Antibody Fv variants against an HTH araC/xylS-type domain-containing protein

The antibody covered a patch of helices and loops on the target, an HTH araC/xylS-type domain-containing protein. A phenylalanine and two tyrosines offered aromatic surface for packing, charged side chains lay among them, and a stretch near the C-terminus offered backbone groups for hydrogen bonds.

Target sequence: MESGAFAAFEQIKSKLENAYMDHHRIEKMAEEYGISASYLRKLFLKYTGMGPKEYHMHIQNQQACRYLTFTDYPVREIAKLCGFYEEYHFSKMFKQLNGVSPTAYRSSQRTGE

Starting design: VH: QVQLQESGPGLVKPSETLSLTCTVSGFSVSRAPWHWVRQAPGKGLEWLGVISGSGYTQYNTPFTSRLTISVDTSKNQFSLKLSSVTAADTAVYYCARFDSATGAHWGQGTLVTVSS VL: EIVLTQSPDFQSVTPKEKVTITCRASQSVGKYLHWYQQKPDQSPKLLIKHATELMSGIPSRFSGSGSGTDFTLTINSLEAEDAATYYCQQSPLVTRTFGQGTKLEIK

Co-folded model of the target and the binder:
């Protein structure tokens, strides 16, 4: 019976989703909720298909896409809103995950450009 | 600069669909995201949703089942449809653009009354 | 979802007095908090963007402060024309939620 571990997983998943702009130390979070880091990773793989660090980056990327689509914020501000210290690191992550730069992605979300 | 103007019927019967259009002047509707906000009489501002210039939308959670926002680039307009209206949907409806550089641009607002 | 809570809901004030309105966010919004003034039968008017940036054409008696979760709009030496409802708005989410509003009336 692992209902307490599943509750810990759900709380950690929710924190990564709601506080995506924050730095998260996965091992420390697991300890805080009384679950081993390796078991937490097992639960993330089972229910999300990815580890917790990869899940956090996935959420950051989803939010970046929303900002690029629905706001006029410059890319440097979007990087900060998604928890990146430097625009360069954000742009590299974004291009790696989406195949295009943040600017190119934004242009694709707007016609007549 | 950018000007926005709401248009549409001021009276809608309960259970019917509220339909409004925002006409954009001085700027291409396809180049920015656009917002709808409403304000019931004597109440605060309520954000309804946003549409990208290419037609992607995000709605405020309570409205996801009833609200449709669309864009018509040929007329430089974007529109709102709210289905199954009740008296609670009586409000002034505003179209808006929120720009981090130049600020906020609002239409004049149009009152829509839901009444038999 | 970010909830913005303004205080007070209503205030009756004497001209020339200093007025303070607060806005508290349920989670951090950084500097991405904006203040609007709305007079009866008018569209909202942006006073201050990004917590502290006074918009062009807004009198210098208006100022904003704060970051994170706690924000303040100050009217230094209130004038009769400042009787209005004031709203805070957050923008770090693509949803553009507003506070419930603060109505100022002149005594």
């Amino acid at each position: 019976m692992e209902s307490g571990a599943f509750a810990a997983f759900e709380q950690i998943k929710s924190k990564l989703e709601n506080a995506y702009m924050d730095h998260h130390r996965i091992e420390k979070m697991a300890e805080e909720y009384g679950i081993s880091a390796s078991y937490l990773r097992k639960l993330f793989l089972k229910y999300t298909g990815m580890g917790p660090k990869e899940y956090h980056m996935h959420i950051q990327n989803q939010q970046a896409c929303r900002y690029l689509t629905f706001t006029d914020y410059p890319v440097r501000e979007i990087a900060k809103l998604c928890g990146f210290y430097e625009e360069y690191h954000f742009s590299k992550m974004f291009k790696q995950l989406n195949g295009v730069s943040p600017t190119a992605y934004r242009s694709s979300q707007r016609t007549g450009e | 600069q950018v000007q926005l103007q709401e248009s549409g019927p001021g009276l809608v019967k309960p259970s019917e669909t509220l339909s409004l259009t925002c006409t954009v002047s001085g700027f291409s509707v396809s180049r920015a995201p656009w917002h709808w906000v409403r304000q019931a009489p004597g109440k605060g501002l309520e954000w309804l949703g946003v549409i990208s210039g290419s037609g992607y939308t995000q709605y405020n959670t309570p409205f996801t089942s009833r609200l449709t926002i669309s864009v018509d680039t040929s007329k430089n307009q974007f529109s709102l449809k709210l289905s199954s209206v009740t008296a609670a949907d009586t409000a002034v409806y505003y179209c808006a653009r929120f720009d981090s550089a130049t600020g906020a641009h609002w239409g004049q607002g149009t009152l829509v009354t839901v009444s038999s | 979802e970010i909830v913005l809570t303004q205080s007070p809901d209503f205030q009756s004030v004497t001209p020339k007095e200093k007025v303070t309105i607060t806005c508290r966010a349920s989670q951090s919004v950084g500097k991405y908090l904006h203040w609007y003034q709305q007079k009866p039968d008018q569209s909202p008017k942006l006073l201050i963007k990004h917590a502290t940036e006074l918009m062009s054409g807004i009198p210098s008696r208006f100022s904003g402060s704060g970051s994170g979760t706690d924000f303040t709009l100050t009217i230094n030496s209130l004038e009769a024309e400042d009787a209005a409802t004031y709203y805070c708005q957050q923008s770090p989410l693509v949803t553009r939620t507003f506070g419930q509003g603060t109505k100022l009336e002149i005594k």

All structures and outcomes here were predicted computationally, and none was tested by experiment. HC and LC mark residues of the antibody's heavy and light chains, and residues without a prefix belong to the target. Numbering runs sequentially along each chain. Each candidate was compared with the parent sequence, meaning the best design up to that point.

Candidate 1. The edit HC S52->D replaced a CDR-H2 serine that only brushed T69, F70 and Q109. The candidate ranked lower and was set aside. It could not be placed reliably on the target, so its contacts were unknown, although a charged group may have been hard to accommodate so close to that surface.

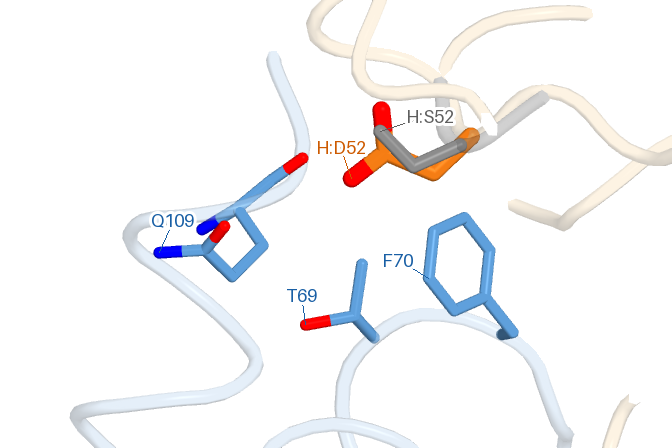
HC S52->D beside T69, F70 and Q109, with the old side chain in gray, the new one in orange and target residues in blue. Throughout, dashed lines are the polar contacts of just the one model drawn; the text follows the consensus of the predictions, so the two can differ.

Candidate 2. HC Q58->E/LC L93->T changed a CDR-H2 glutamine resting against F70 and a CDR-L3 leucine that grazed Y20 and Y67. The modelled interface improved greatly, and this became the parent sequence. HC E58 kept the F70 contact and added a salt bridge to R66, while LC T93 only skimmed Y67. HC S52 also gained a hydrogen bond to the Q109 backbone. The new charge pair is a plausible explanation, but neither edit was tested alone.

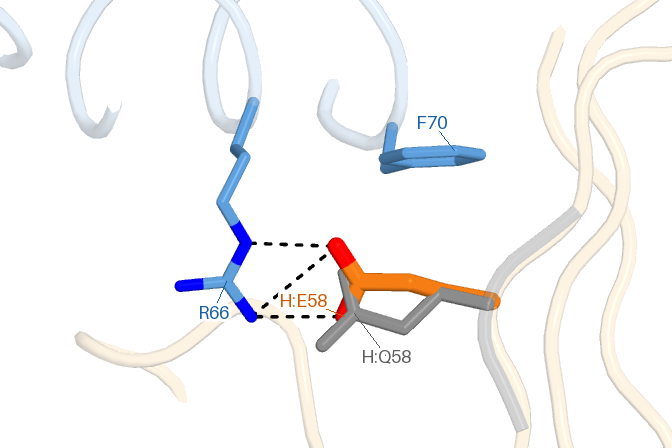
HC Q58->E with target residues R66 and F70.

Candidate 3. LC P92->N replaced a CDR-L3 proline whose backbone hydrogen-bonded to Y67. The edit was predicted to be beneficial and was carried forward. LC N92 kept that bond, and a salt bridge between LC K31 and E77, seen in the starting design, reappeared. Removing the rigid proline ring may have let the neighbouring loops settle more favorably.

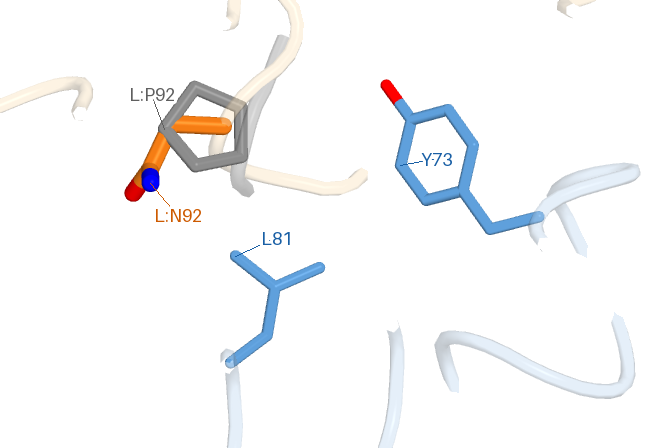
LC P92->N with target residues Y73 and L81.

Candidate 4. HC E58->D/LC V94->G shortened the glutamate that met R66 and F70 and removed a CDR-L3 side chain nestled against R66, Y67 and F70. This candidate ranked far lower and was dropped. HC D58 kept both contacts, but LC G94 made only glancing contact with Y67, F70 and T71. LC S91 and LC N92 lost their backbone hydrogen bonds, although the loop formed new bonds to Y20, Y67 and R66. Lost packing and a more flexible loop probably outweighed these gains, though the aspartate may also have contributed.

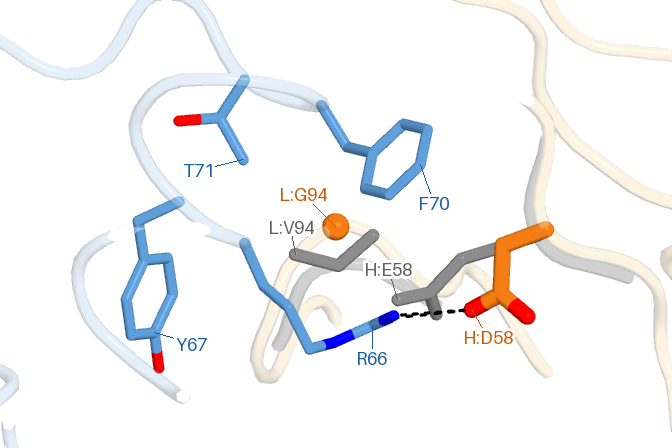
HC E58->D/LC V94->G with target residues R66, Y67, F70 and T71.

Candidate 5. In CDR-L1, LC Y32->L replaced a tyrosine that lay against Y73 and L81 and hydrogen-bonded to E77. The change was predicted to be neutral, so the parent sequence stayed. Leucine retained only the L81 contact, and the salt bridge from LC K31 to E77 disappeared. This suggested that the contacts with E77 were not essential.

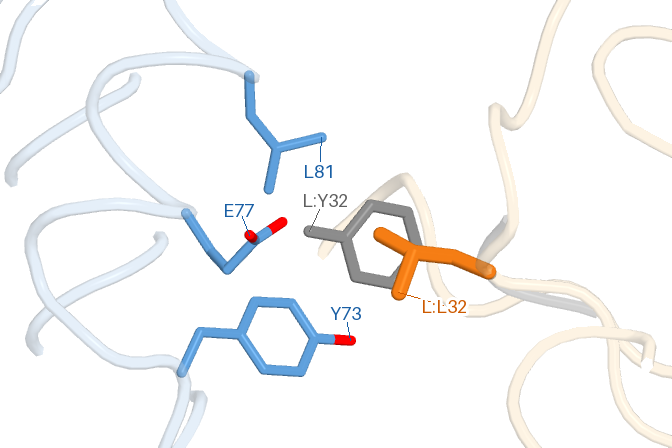
LC Y32->L with target residues Y73, E77 and L81.

Candidate 6. LC K31->H/LC V94->A altered the lysine paired with E77 and the valine touching R66, Y67 and F70. The modelled interface deteriorated, and neither edit was kept. LC H31 had no stable partner, and LC A94 reached R66 and Y67 but not F70. HC R31 lost its bond to R110 and HC P33 its contact with T71, while HC S30 gained a bond to the T111 backbone. Poorer coverage of F70 may have mattered, but the two edits could not be separated.

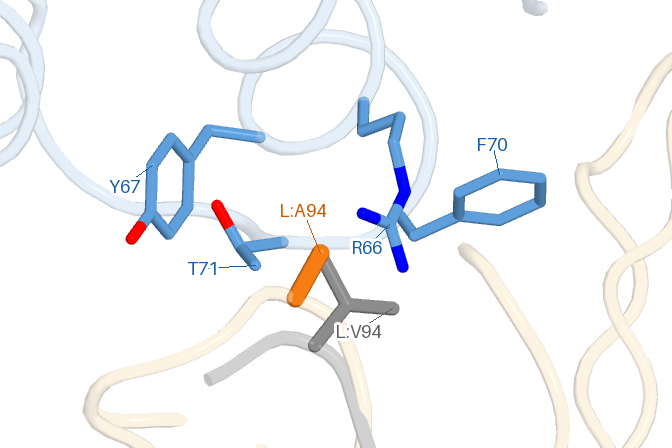
LC V94->A with target residues R66, Y67, F70 and T71.

Candidate 7. LC S91->Y enlarged a CDR-L3 serine that hydrogen-bonded to Y73 through both backbone and side chain. It ranked about level with the parent sequence and was not adopted. The tyrosine kept the backbone bond and leaned on Y73, which also gained a hydrogen bond from LC R96. However, LC Y32 lost its contact with Y73, and LC K31 its salt bridge. Gains and losses apparently cancelled.

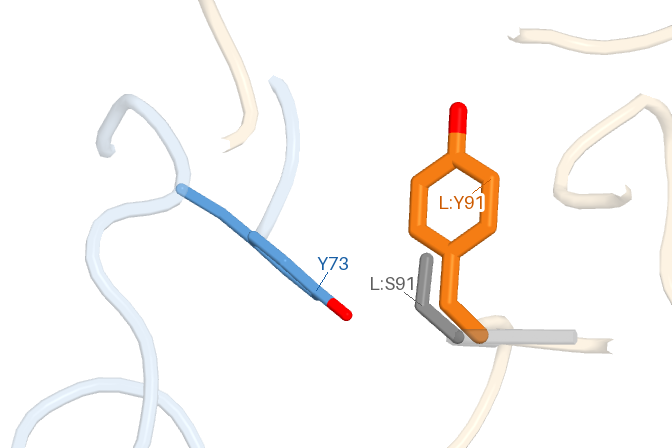
LC S91->Y with target residue Y73.

Candidate 8. HC V50->L lengthened a CDR-H2 side chain that sat against F70. The edit was predicted to be deleterious and was discarded. Leucine still touched F70, as HC S52 now did, but that serine lost its bond to the Q109 backbone and HC P33 lost contact with T71. The extra bulk probably disturbed a close fit.

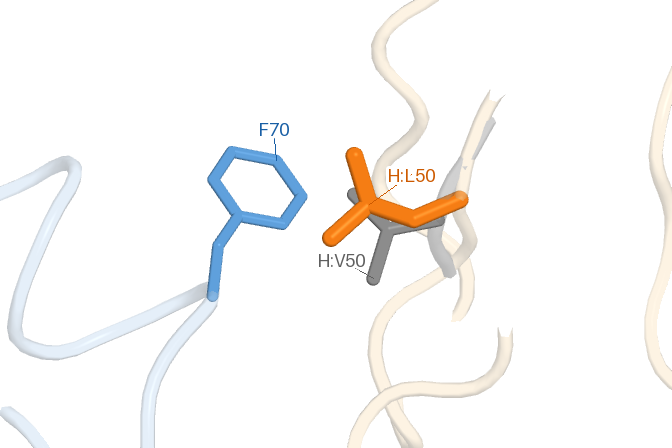
HC V50->L with target residue F70.

Candidate 9. HC V50->Y put an aromatic ring in place of the same valine beside F70. The candidate ranked much lower, and valine stayed. No dependable binding arrangement emerged. Taken with the leucine result, this suggested that F70 left little room for a larger neighbour.

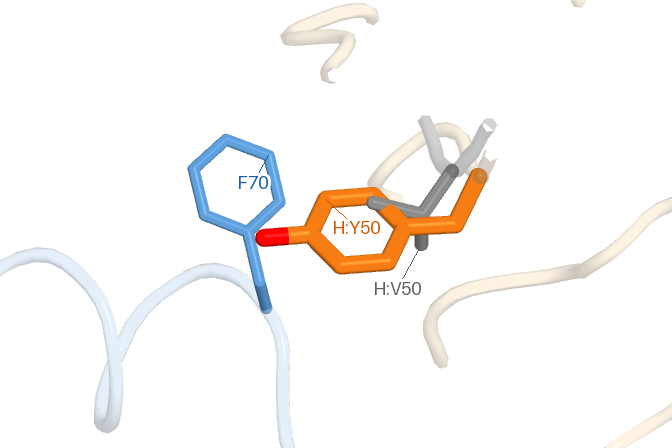
HC V50->Y with target residue F70.

Candidate 10. HC P33->N/LC S91->L replaced a CDR-H1 proline lying against F70 and T71, along with the serine bonded to Y73. The pair was predicted to be strongly deleterious and was rejected. The complex was too uncertain for contacts to be assigned. Either a polar group beside F70 or a branched hydrophobic one beside Y73 could have been responsible.

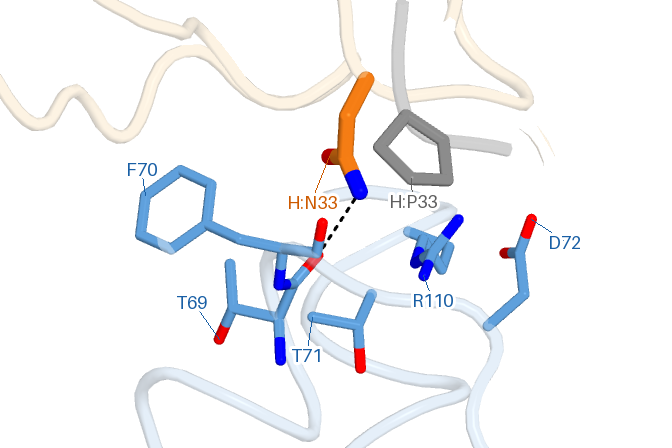
HC P33->N with target residues T69, F70, T71, D72 and R110.

Candidate 11. LC R96->N exchanged a CDR-L3 arginine that made only faint contact with F70 and T71. The modelled interface improved, giving a new parent sequence. LC N96 had no persistent target contact, so direct interactions did not explain the gain. Perhaps it helped to remove a long, charged side chain that had no salt bridge to the target.

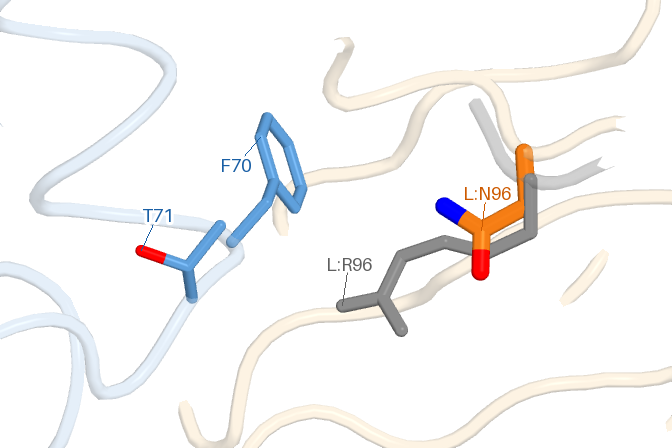
LC R96->N with target residues F70 and T71.

Candidate 12. HC Y56->S/LC V94->F changed a CDR-H2 tyrosine spanning T69, F70 and Q109, and the valine against R66, Y67 and F70. The result ranked far below the parent sequence, which was retained. HC S56 touched F70 and hydrogen-bonded to Q109 but no longer reached T69, while HC S54 gained packing against Q109. LC F94 kept the valine's partners. Lost aromatic surface at one position, crowding at the other, or both may explain the drop.

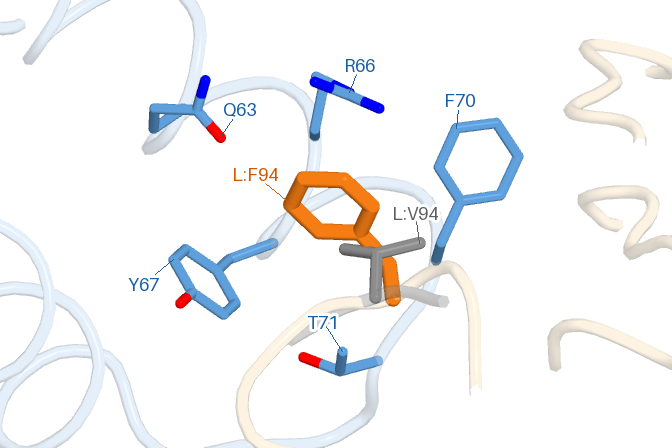
LC V94->F with target residues Q63, R66, Y67, F70 and T71.

Candidate 13. LC N92->Q added a methylene group to the asparagine whose backbone bonded to Y67. The modelled interface deteriorated, so asparagine remained. Glutamine preserved the bond and also reached L81, leaving no obvious cause among the contacts. The longer side chain may have been more costly to hold in place.

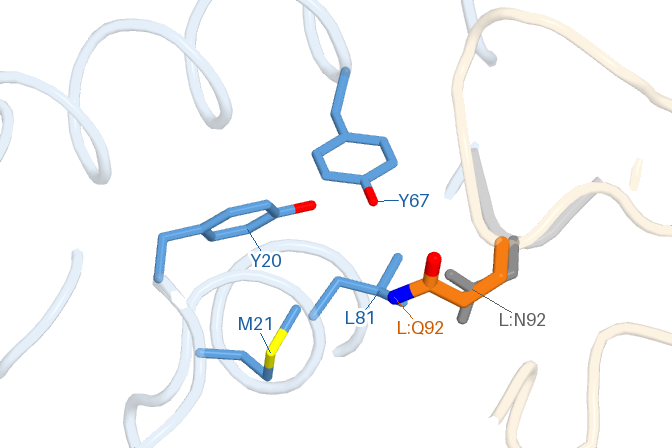
LC N92->Q with target residues Y20, M21, Y67 and L81.

Candidate 14. LC S91->W substituted tryptophan for the serine hydrogen-bonded to Y73. Predicted to be highly deleterious, the edit was left behind. The backbone bond survived, but the side-chain bond was lost without the packing that tyrosine had supplied. The larger ring system probably could not lie comfortably against Y73.

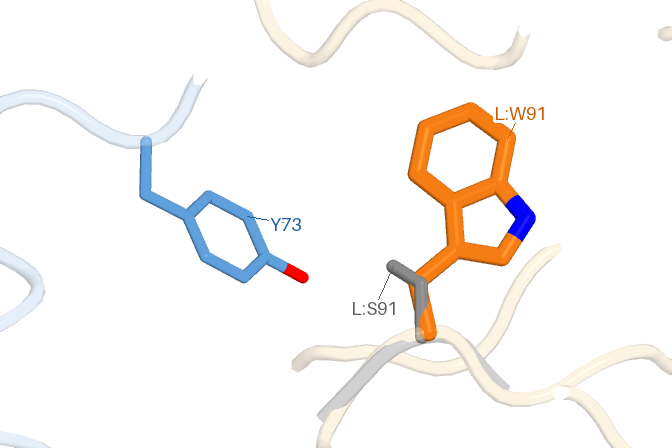
LC S91->W with target residue Y73.

Candidate 15. HC S52->T added a methyl group to the serine bonded to the Q109 backbone. The modelled interface deteriorated sharply, and serine was retained. Threonine kept the bond and pressed against T69, F70 and R110. HC P33 also met R110, but HC R31 lost its backbone bond to that residue. The added contacts may have reflected crowding in a space suited to serine, consistent with the aspartate result.

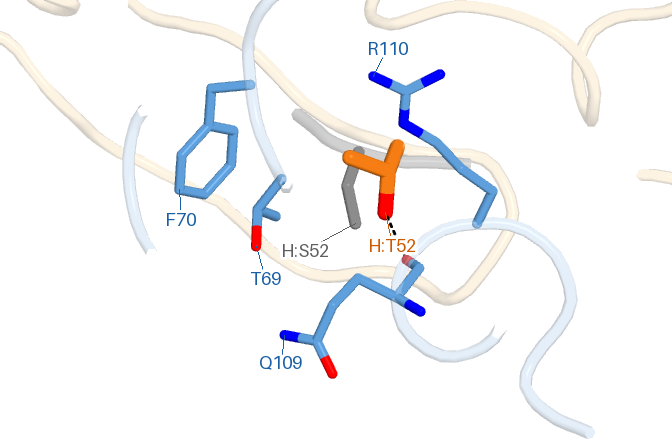
HC S52->T with target residues T69, F70, Q109 and R110.

The best design overall was candidate 11, which carried HC Q58->E/LC P92->N/LC L93->T/LC R96->N. It ranked far higher than the starting design, and its interface was predicted with confidence.

Final design: VH: QVQLQESGPGLVKPSETLSLTCTVSGFSVSRAPWHWVRQAPGKGLEWLGVISGSGYTEYNTPFTSRLTISVDTSKNQFSLKLSSVTAADTAVYYCARFDSATGAHWGQGTLVTVSS VL: EIVLTQSPDFQSVTPKEKVTITCRASQSVGKYLHWYQQKPDQSPKLLIKHATELMSGIPSRFSGSGSGTDFTLTINSLEAEDAATYYCQQSNTVTNTFGQGTKLEIK

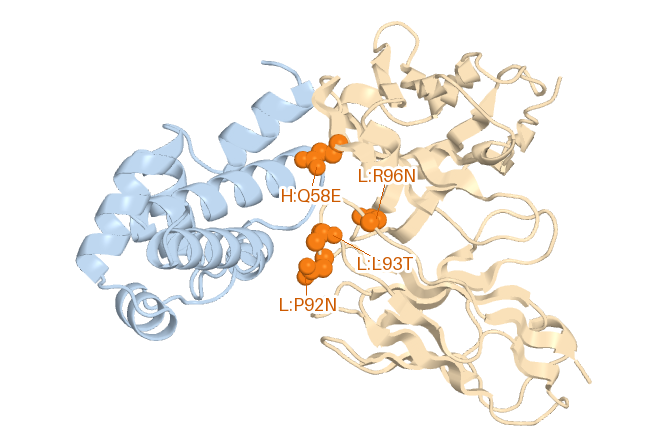
The whole final complex, with the target in pale blue, the binder in pale orange and side chains that differ from the start as orange spheres.

Against this target, the predictions favor a close fit around F70, made by HC P33, HC V50, HC Y56, HC E58 and LC V94. They favor compact valines at HC 50 and LC 94, proline at HC 33, an aromatic ring at HC 56 and a glutamate at HC 58 to pair with R66, although of these positions only HC 50 was varied alone. Around that core, they favor a small serine at HC 52 to bond with the Q109 backbone, asparagine at LC 92, whose backbone meets Y67, and asparagine over arginine at LC 96. Serine or tyrosine suits LC 91 beside Y73, and LC 32 tolerates leucine despite the lost contacts with E77. The changes to avoid are extra bulk at HC 50, branching or negative charge at HC 52, tryptophan at LC 91, glutamine at LC 92 and, less certainly, shrinking or enlarging LC V94.